# Substitutions in a minibinder against an FeS cluster biogenesis protein

The target is an FeS cluster biogenesis domain-containing protein from Burkholderiales.

Target sequence: MITVTPAAARQILIAAEQAGMEEPLLRIAARFDDDTDELEIGMGFDDRREQDEEIRSEGVILLVSPTSRVPLEGTVLDYVETAPDEFRFVFGRDPQHED

Starting binder: SLNLFKEKFFLQVIVIRRKKDGKLDYAIMNVYLLDPDKGIFGFEIITKKGNIKRGSLTANTFDVEEFFEIFSKEARDFLRSQ

Structure prediction before any mutation:
Amino acid sequence: MITVTPAAARQILIAAEQAGMEEPLLRIAARFDDDTDELEIGMGFDDRREQDEEIRSEGVILLVSPTSRVPLEGTVLDYVETAPDEFRFVFGRDPQHED
Amino acid sequence: SLNLFKEKFFLQVIVIRRKKDGKLDYAIMNVYLLDPDKGIFGFEIITKKGNIKRGSLTANTFDVEEFFEIFSKEARDFLRSQ
């Protein structure tokens, strides 16, 4: 399953507060194309759907549709400094899931 | 610095591909709402190489998964053109 780091969770909750959201739900959508070896990940605040998997990680509620579940296995959402005073959301792999 | 919700942000899309040498390439796309009544959204795509594409699209939905399908294609096509 996908998880978020404490740093990513804090930034997500800050963004939700700035947007005036009382109960933010962060949708993570993903598609993996076996033919091109491409992973596409999108994230944004959304409403619940009946088939969503809800994952609580570091105080953030993540929404994952059935089609996104497998592409997101072992993925970690982080918020890191990629250059001096430049921070980005990045997606990495959980070391426990690498072979 | 990137702020996920700086200009009424709606969606961020990240496209990652593994090149033949095993190294990763990527594009990051930020989508923001320009005109909610007309459904006009602006976007900026930035690649690992630092190439940038800006544009806008009209969409009749505020559903993140439908936007993901629409905007991921734009990001994927730009990354592939590098």

All structures and binding effects described here are computed, not measured.

## Isoleucine 14 to methionine

Changing isoleucine 14 to methionine, in the binder's first strand, strengthens the modelled interaction. Both residues form a backbone hydrogen bond with target Ile41 and rest against target Phe91, but methionine also reaches Val90. Its longer, flexible chain probably fits this hydrophobic patch better. Binder Gln12 also gains a hydrogen bond to the target's Phe89 backbone. This mutant becomes the incumbent, the design on which further substitutions are made.

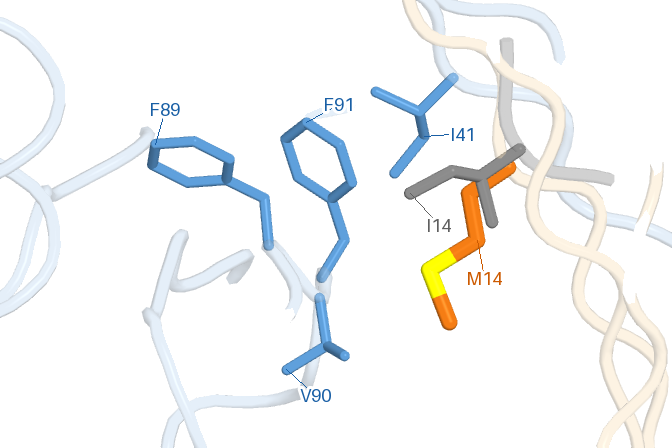
Isoleucine 14 to methionine, with the old side chain gray, the new one orange, and target Ile41, Phe89, Val90 and Phe91 blue. Only one of the repeated predictions is pictured each time, with dashes for its possible hydrogen bonds; some don't hold up in repeat predictions, and the text doesn't count them.

## Serine 72 to glutamate

The calculation strongly disfavors serine 72 to glutamate, in the binder's helix. Serine hydrogen-bonds to target Glu40, so a carboxylate here may be repelled. The mutant cannot be placed reliably on the target, however, leaving its contacts unknown.

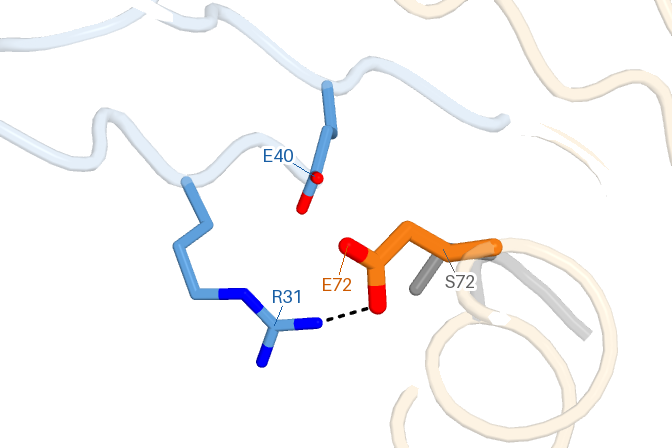
Serine 72 to glutamate, with target Arg31 and Glu40.

## Lysine 8 to proline and arginine 80 to aspartate

Together, lysine 8 to proline and arginine 80 to aspartate give a poorer predicted binder. Neither residue at strand position 8 holds a steady target contact. On the helix, a salt bridge to target Glu38 gives way to neighboring negative charges, although binder Arg17 now pairs with Glu38. Repulsion, strand disruption by proline, or both could be responsible.

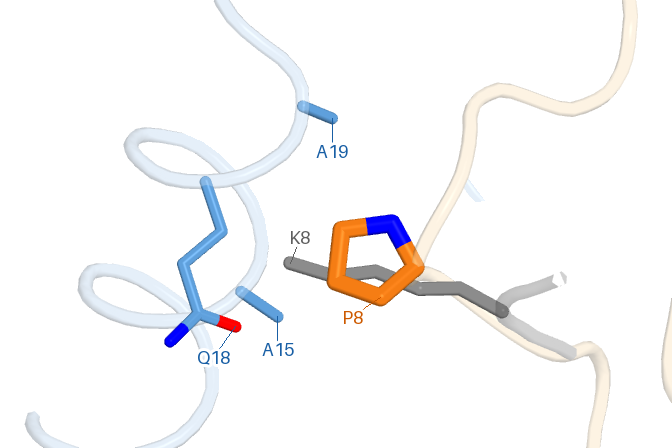
Lysine 8 to proline, with target Ala15, Gln18 and Ala19.

## Arginine 80 to asparagine

With arginine 80 to asparagine, predicted binding is essentially unchanged. A hydrogen bond to target Glu38 replaces the salt bridge, suggesting that a neutral polar partner suffices. The incumbent keeps Arg80.

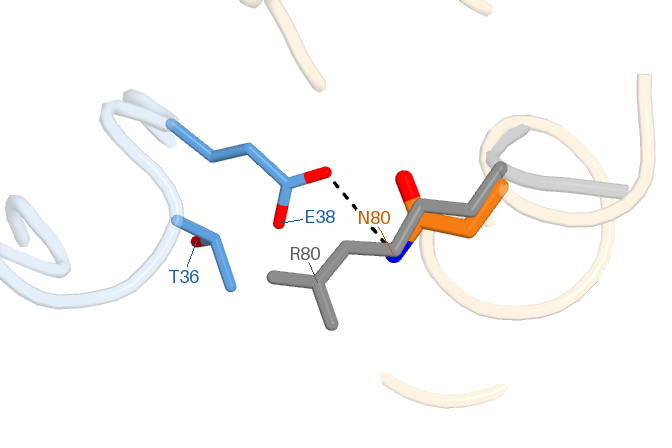
Arginine 80 to asparagine, with target Thr36 and Glu38.

## Glutamine 12 to serine

Glutamine 12 to serine, in the first strand, is favored by the calculation. Serine keeps the backbone hydrogen bond and packing with target Met43 but gives up glutamine's contacts with target Phe89. Meanwhile, binder Phe9 settles against target Ala15, Met43 and Phe45, so the smaller side chain may let the strand seat better. Ser12 joins Met14 in the incumbent.

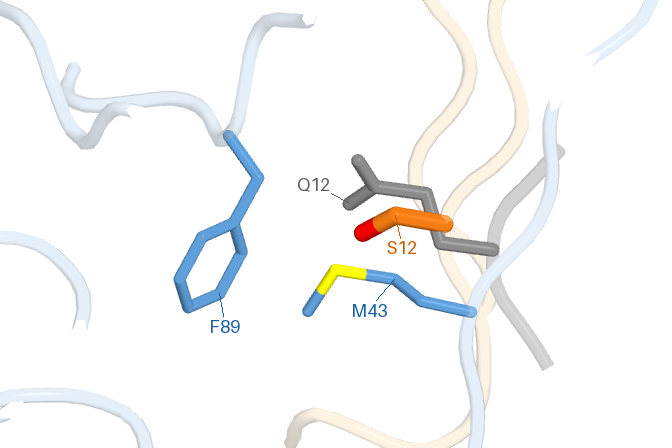
Glutamine 12 to serine, with target Met43 and Phe89.

## Glutamate 65 to arginine

Switching glutamate 65 to arginine leaves the modelled interaction about level. This helix position trades its salt bridge with target Arg49 for a like-charge pairing, but adds packing against target Arg27, while binder Leu11 meets target Met43. These effects may cancel. Glu65 stays.

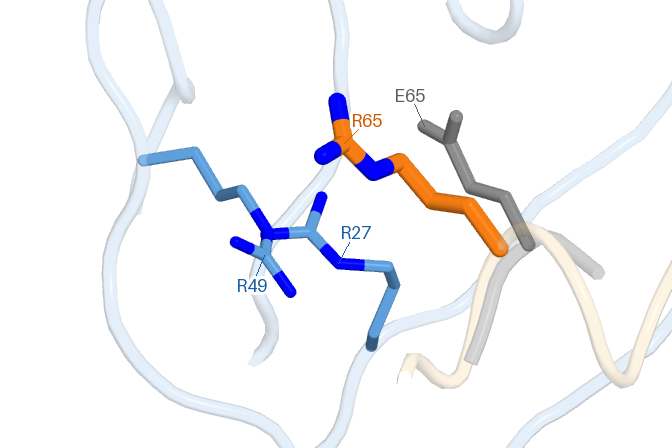
Glutamate 65 to arginine, with target Arg27 and Arg49.

## Phenylalanine 68 to tryptophan

Phenylalanine 68 to tryptophan weakens the modelled interaction. From the helix, phenylalanine lies over target Ala29 and Gly42, small residues that leave room for a ring. Tryptophan keeps Gly42 but exchanges Ala29 for target Arg31 and Glu40, perhaps because it is too bulky to sit in the same place.

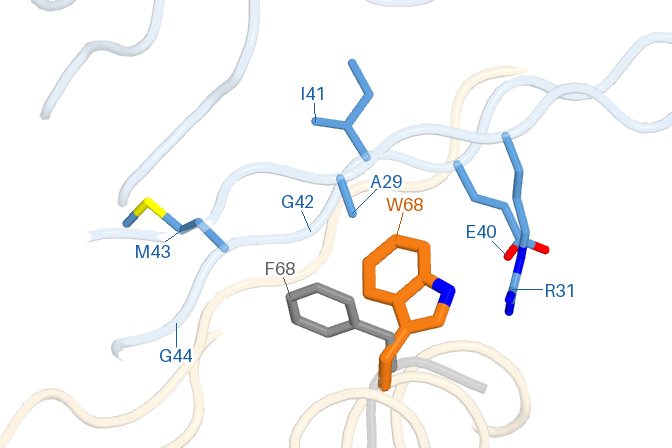
Phenylalanine 68 to tryptophan, with target residues including Ala29, Arg31, Glu40 and Gly42.

## Methionine 14 to isoleucine

Reverting methionine 14 to isoleucine produces a much poorer predicted binder. Contacts with target Ile41 and Phe91 survive, but Val90 is lost. Binder Phe9 also leaves target Ala15 and Phe89, and binder Ile28 leaves target Arg88. Methionine appears to support packing well beyond its own site.

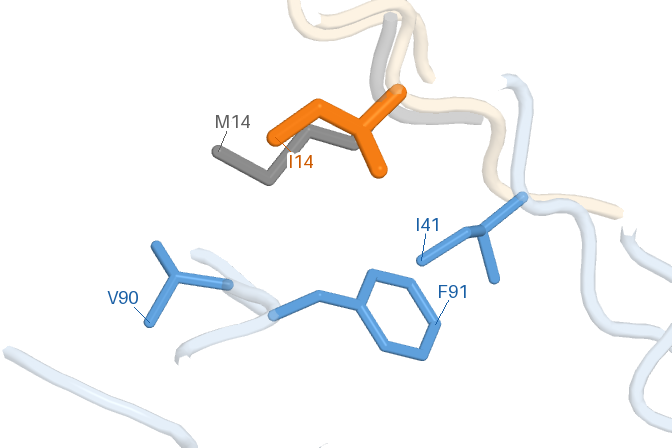
Methionine 14 to isoleucine, with target Ile41, Val90 and Phe91.

## Leucine 11 to isoleucine and isoleucine 28 to leucine

The mutant combining leucine 11 to isoleucine with isoleucine 28 to leucine is disfavored by the calculation. Position 11 still only grazes target Met43 and Gly44, and position 28, on the second strand, still meets target Arg88 and Val90. Binder Phe10 gains target Phe89, but binder Phe9 loses target Ala15, Met43 and Phe45. That loss may explain the result, though it cannot be assigned to either substitution.

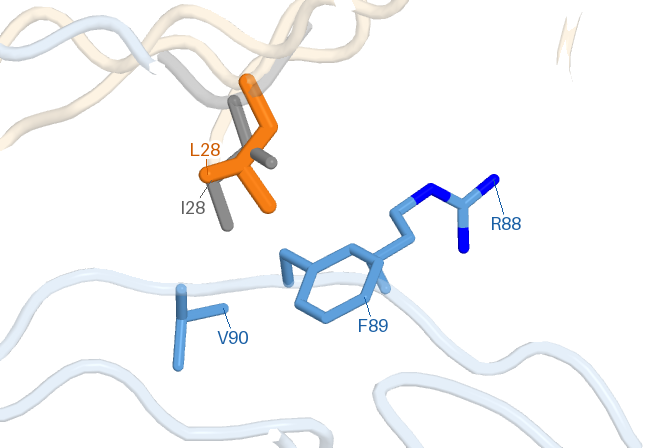
Isoleucine 28 to leucine, with target Arg88, Phe89 and Val90.

## Glutamate 44 to arginine

On changing glutamate 44 to arginine, in the third strand, the modelled interaction gets weaker. Glutamate lies near the like-charged target Glu86 but forms a salt bridge with target Arg88. Arginine forfeits the bridge and scarcely reaches Glu86, probably a poor trade. Binder Phe9 again loses target Ala15, Met43 and Phe45, although binder Phe10 picks up Phe45.

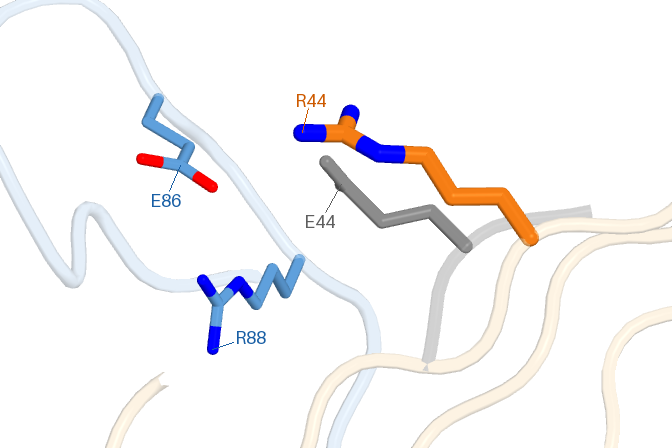
Glutamate 44 to arginine, with target Glu86 and Arg88.

## Phenylalanine 10 to aspartate

Phenylalanine 10 to aspartate makes a poorer predicted binder. Both residues merely brush target Met43 and Gly44, and binder Val64 gains packing against target Arg27, so the contacts do not explain the decline. Aspartate's low preference for strands might contribute.

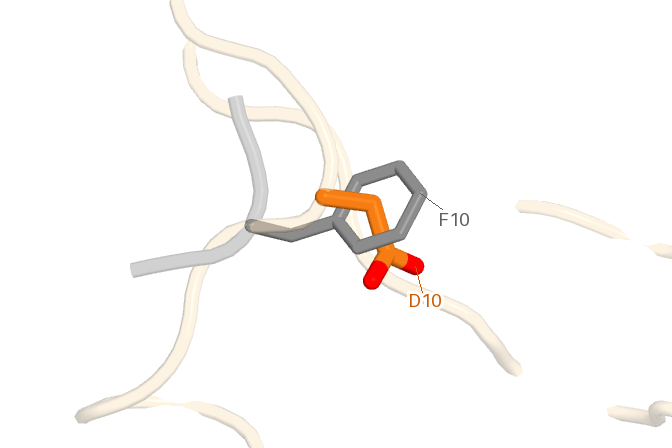
Phenylalanine 10 to aspartate, with no target residue near enough to draw.

## Methionine 14 to phenylalanine

Methionine 14 to phenylalanine sharply weakens the modelled interaction. The backbone bond persists, and the ring touches target Ile41, Phe89 and Phe91 but misses Val90. Binder Phe9 loses target Met43 and Phe89, and binder Ile28 loses target Arg88. A rigid ring may displace neighbors that methionine accommodates.

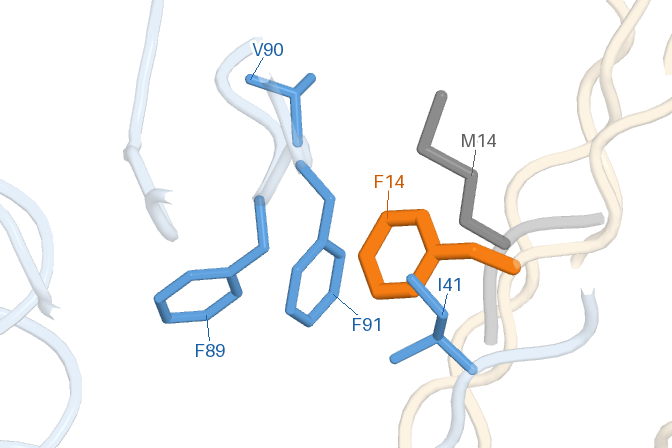
Methionine 14 to phenylalanine, with target Ile41, Phe89, Val90 and Phe91.

## Isoleucine 16 to aspartate

Isoleucine 16 to aspartate, further along the first strand, is heavily disfavored by the calculation. The backbone still bonds to target Leu39, but packing against that leucine disappears. Binder Phe9, Met14 and Ile28 also lose target Ala15, Val90 and Arg88, respectively. A short, charged side chain seems ill suited to this nonpolar site.

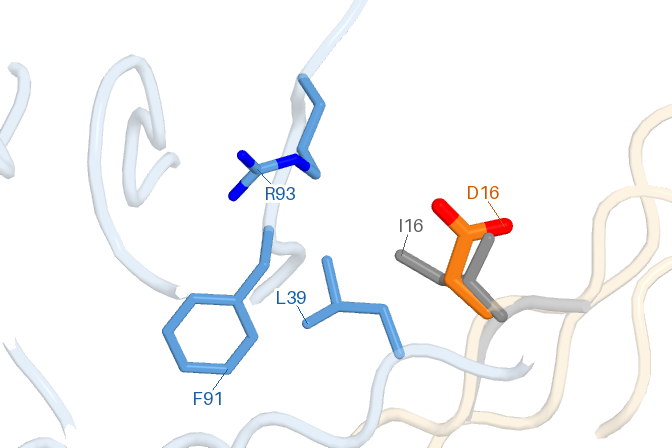
Isoleucine 16 to aspartate, with target Leu39, Phe91 and Arg93.

## Phenylalanine 5 to lysine

Changing phenylalanine 5 to lysine makes no appreciable difference to predicted binding. Neither side chain at this loop position engages the target consistently. The incumbent retains Phe5.

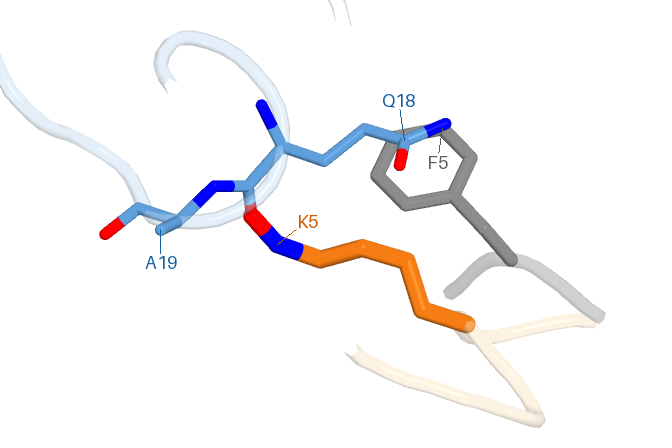
Phenylalanine 5 to lysine, with the old binder overlaid on the new pose beside target Gln18 and Ala19.

## Phenylalanine 68 to aspartate

With phenylalanine 68 to aspartate, the modelled interaction becomes far weaker. The ring's packing over target Ala29 and Gly42 is replaced by glancing contact with target Ile41 and Gly42. Taken with the tryptophan mutant, this suggests a need for a nonpolar group of about phenylalanine's size.

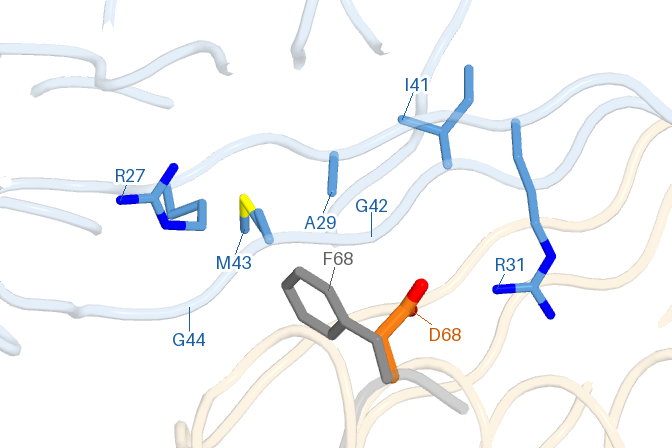
Phenylalanine 68 to aspartate, with target residues including Ala29, Ile41 and Gly42.

## Isoleucine 46 to valine

Isoleucine 46 to valine, in the third strand, is roughly neutral in the calculation. Both branched side chains lean on target Arg88, so the extra carbon appears dispensable. Ile46 remains in the incumbent.

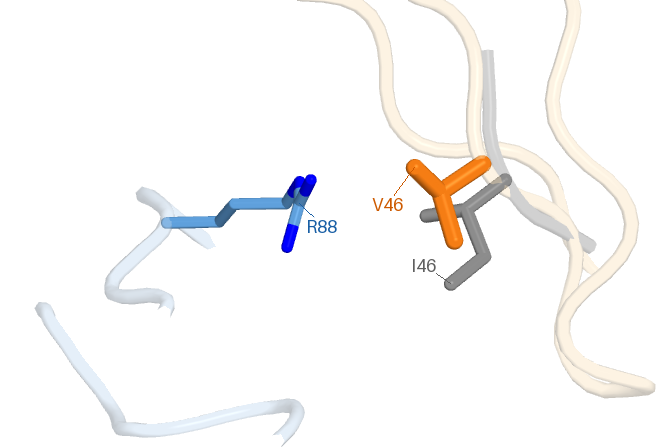
Isoleucine 46 to valine, with target Arg88.

## Phenylalanine 10 to tyrosine and serine 12 to asparagine

Pairing phenylalanine 10 to tyrosine with serine 12 to asparagine yields a poorer predicted binder. Position 10 still only skims target Met43 and Gly44. Asparagine keeps serine's Met43 contacts and, like the earlier glutamine, touches target Phe89. This fits a preference for a small residue at 12, but the tyrosine could also be responsible.

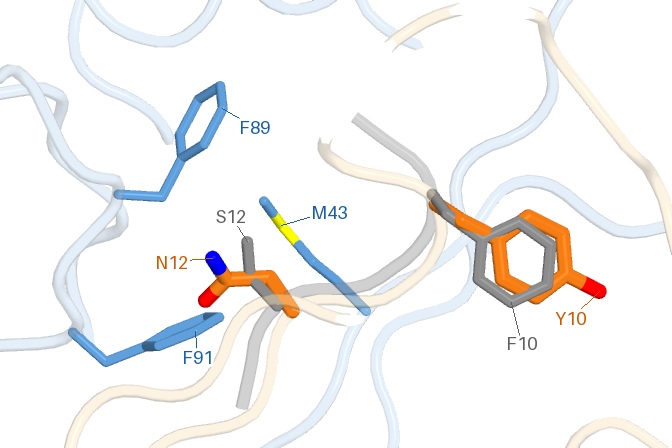
Serine 12 to asparagine and phenylalanine 10 to tyrosine, with target Met43, Phe89 and Phe91.

## Phenylalanine 5 to leucine and methionine 14 to phenylalanine

Phenylalanine 5 to leucine plus methionine 14 to phenylalanine is strongly disfavored by the calculation. Binder Leu5 hardly reaches target Gln18. This time Phe14 contacts both target Val90 and Phe91, yet binder Phe9 loses target Ala15 and Phe45, and binder Ile28 loses target Arg88. Given its effect alone, Phe14 is the likely cause, and reaching Val90 seems insufficient.

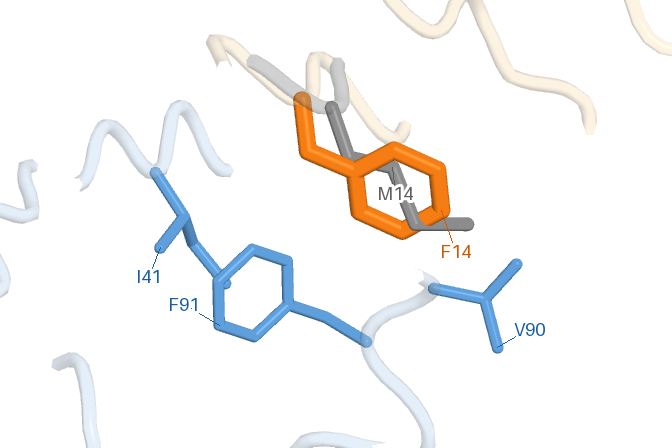
Methionine 14 to phenylalanine, with target Ile41, Val90 and Phe91.

## Phenylalanine 10 to alanine and leucine 11 to phenylalanine

Combining phenylalanine 10 to alanine with leucine 11 to phenylalanine gives a better predicted binder. Position 10 stays marginal, while Phe11 covers target Gly42, Met43 and Gly44, a stretch that leucine only grazed. Binder Val64 and Phe68 gain target Arg27 and Ala30, respectively. A flat ring plausibly suits the exposed glycine backbone, though neither substitution is tested alone. Both enter the incumbent.

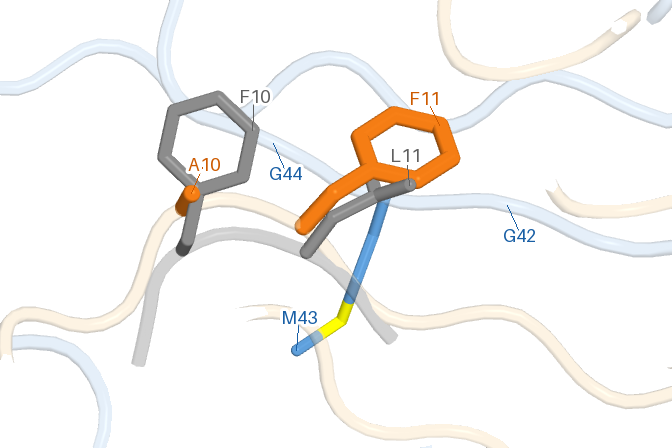
Leucine 11 to phenylalanine and phenylalanine 10 to alanine, with target Gly42, Met43 and Gly44.

## The final design

The best design overall carries Ala10, Phe11, Ser12 and Met14. It is a far better predicted binder than the start, and its interface is modelled with confidence.

Final binder: SLNLFKEKFAFSVMVIRRKKDGKLDYAIMNVYLLDPDKGIFGFEIITKKGNIKRGSLTANTFDVEEFFEIFSKEARDFLRSQ

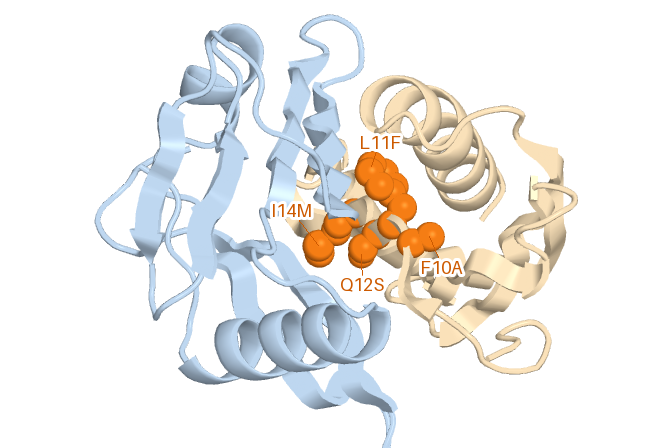
The whole final complex, with the target pale blue, the binder pale orange, and side chains that differ from the start as orange spheres.

## What this target wants from a binder

The predictions favor a binder strand whose positions 12, 14 and 16 pair with the backbone of target Met43, Ile41 and Leu39. They prefer small serine at 12, flexible methionine at 14 against target Val90 and Phe91, and hydrophobic isoleucine at 16. Binder Phe11, alongside Ala10, is favored over target Gly42 to Gly44. Binder Phe9 lies against target Ala15, Met43 and Phe45, packing that many disfavored mutants erode.

On the helix, the calculation favors phenylalanine at 68 over target Ala29 and Gly42, serine rather than glutamate at 72, and arginine or asparagine at 80 facing target Glu38. Around target Arg88, it favors glutamate at binder position 44, with aliphatic side chains at 28 and 46 supplying packing. Binder positions 5 and 65 appear more tolerant.

The predictions argue against isoleucine or phenylalanine at 14, tryptophan at 68, arginine at 44, and acidic residues at 10, 16, 68, 72 and possibly 80.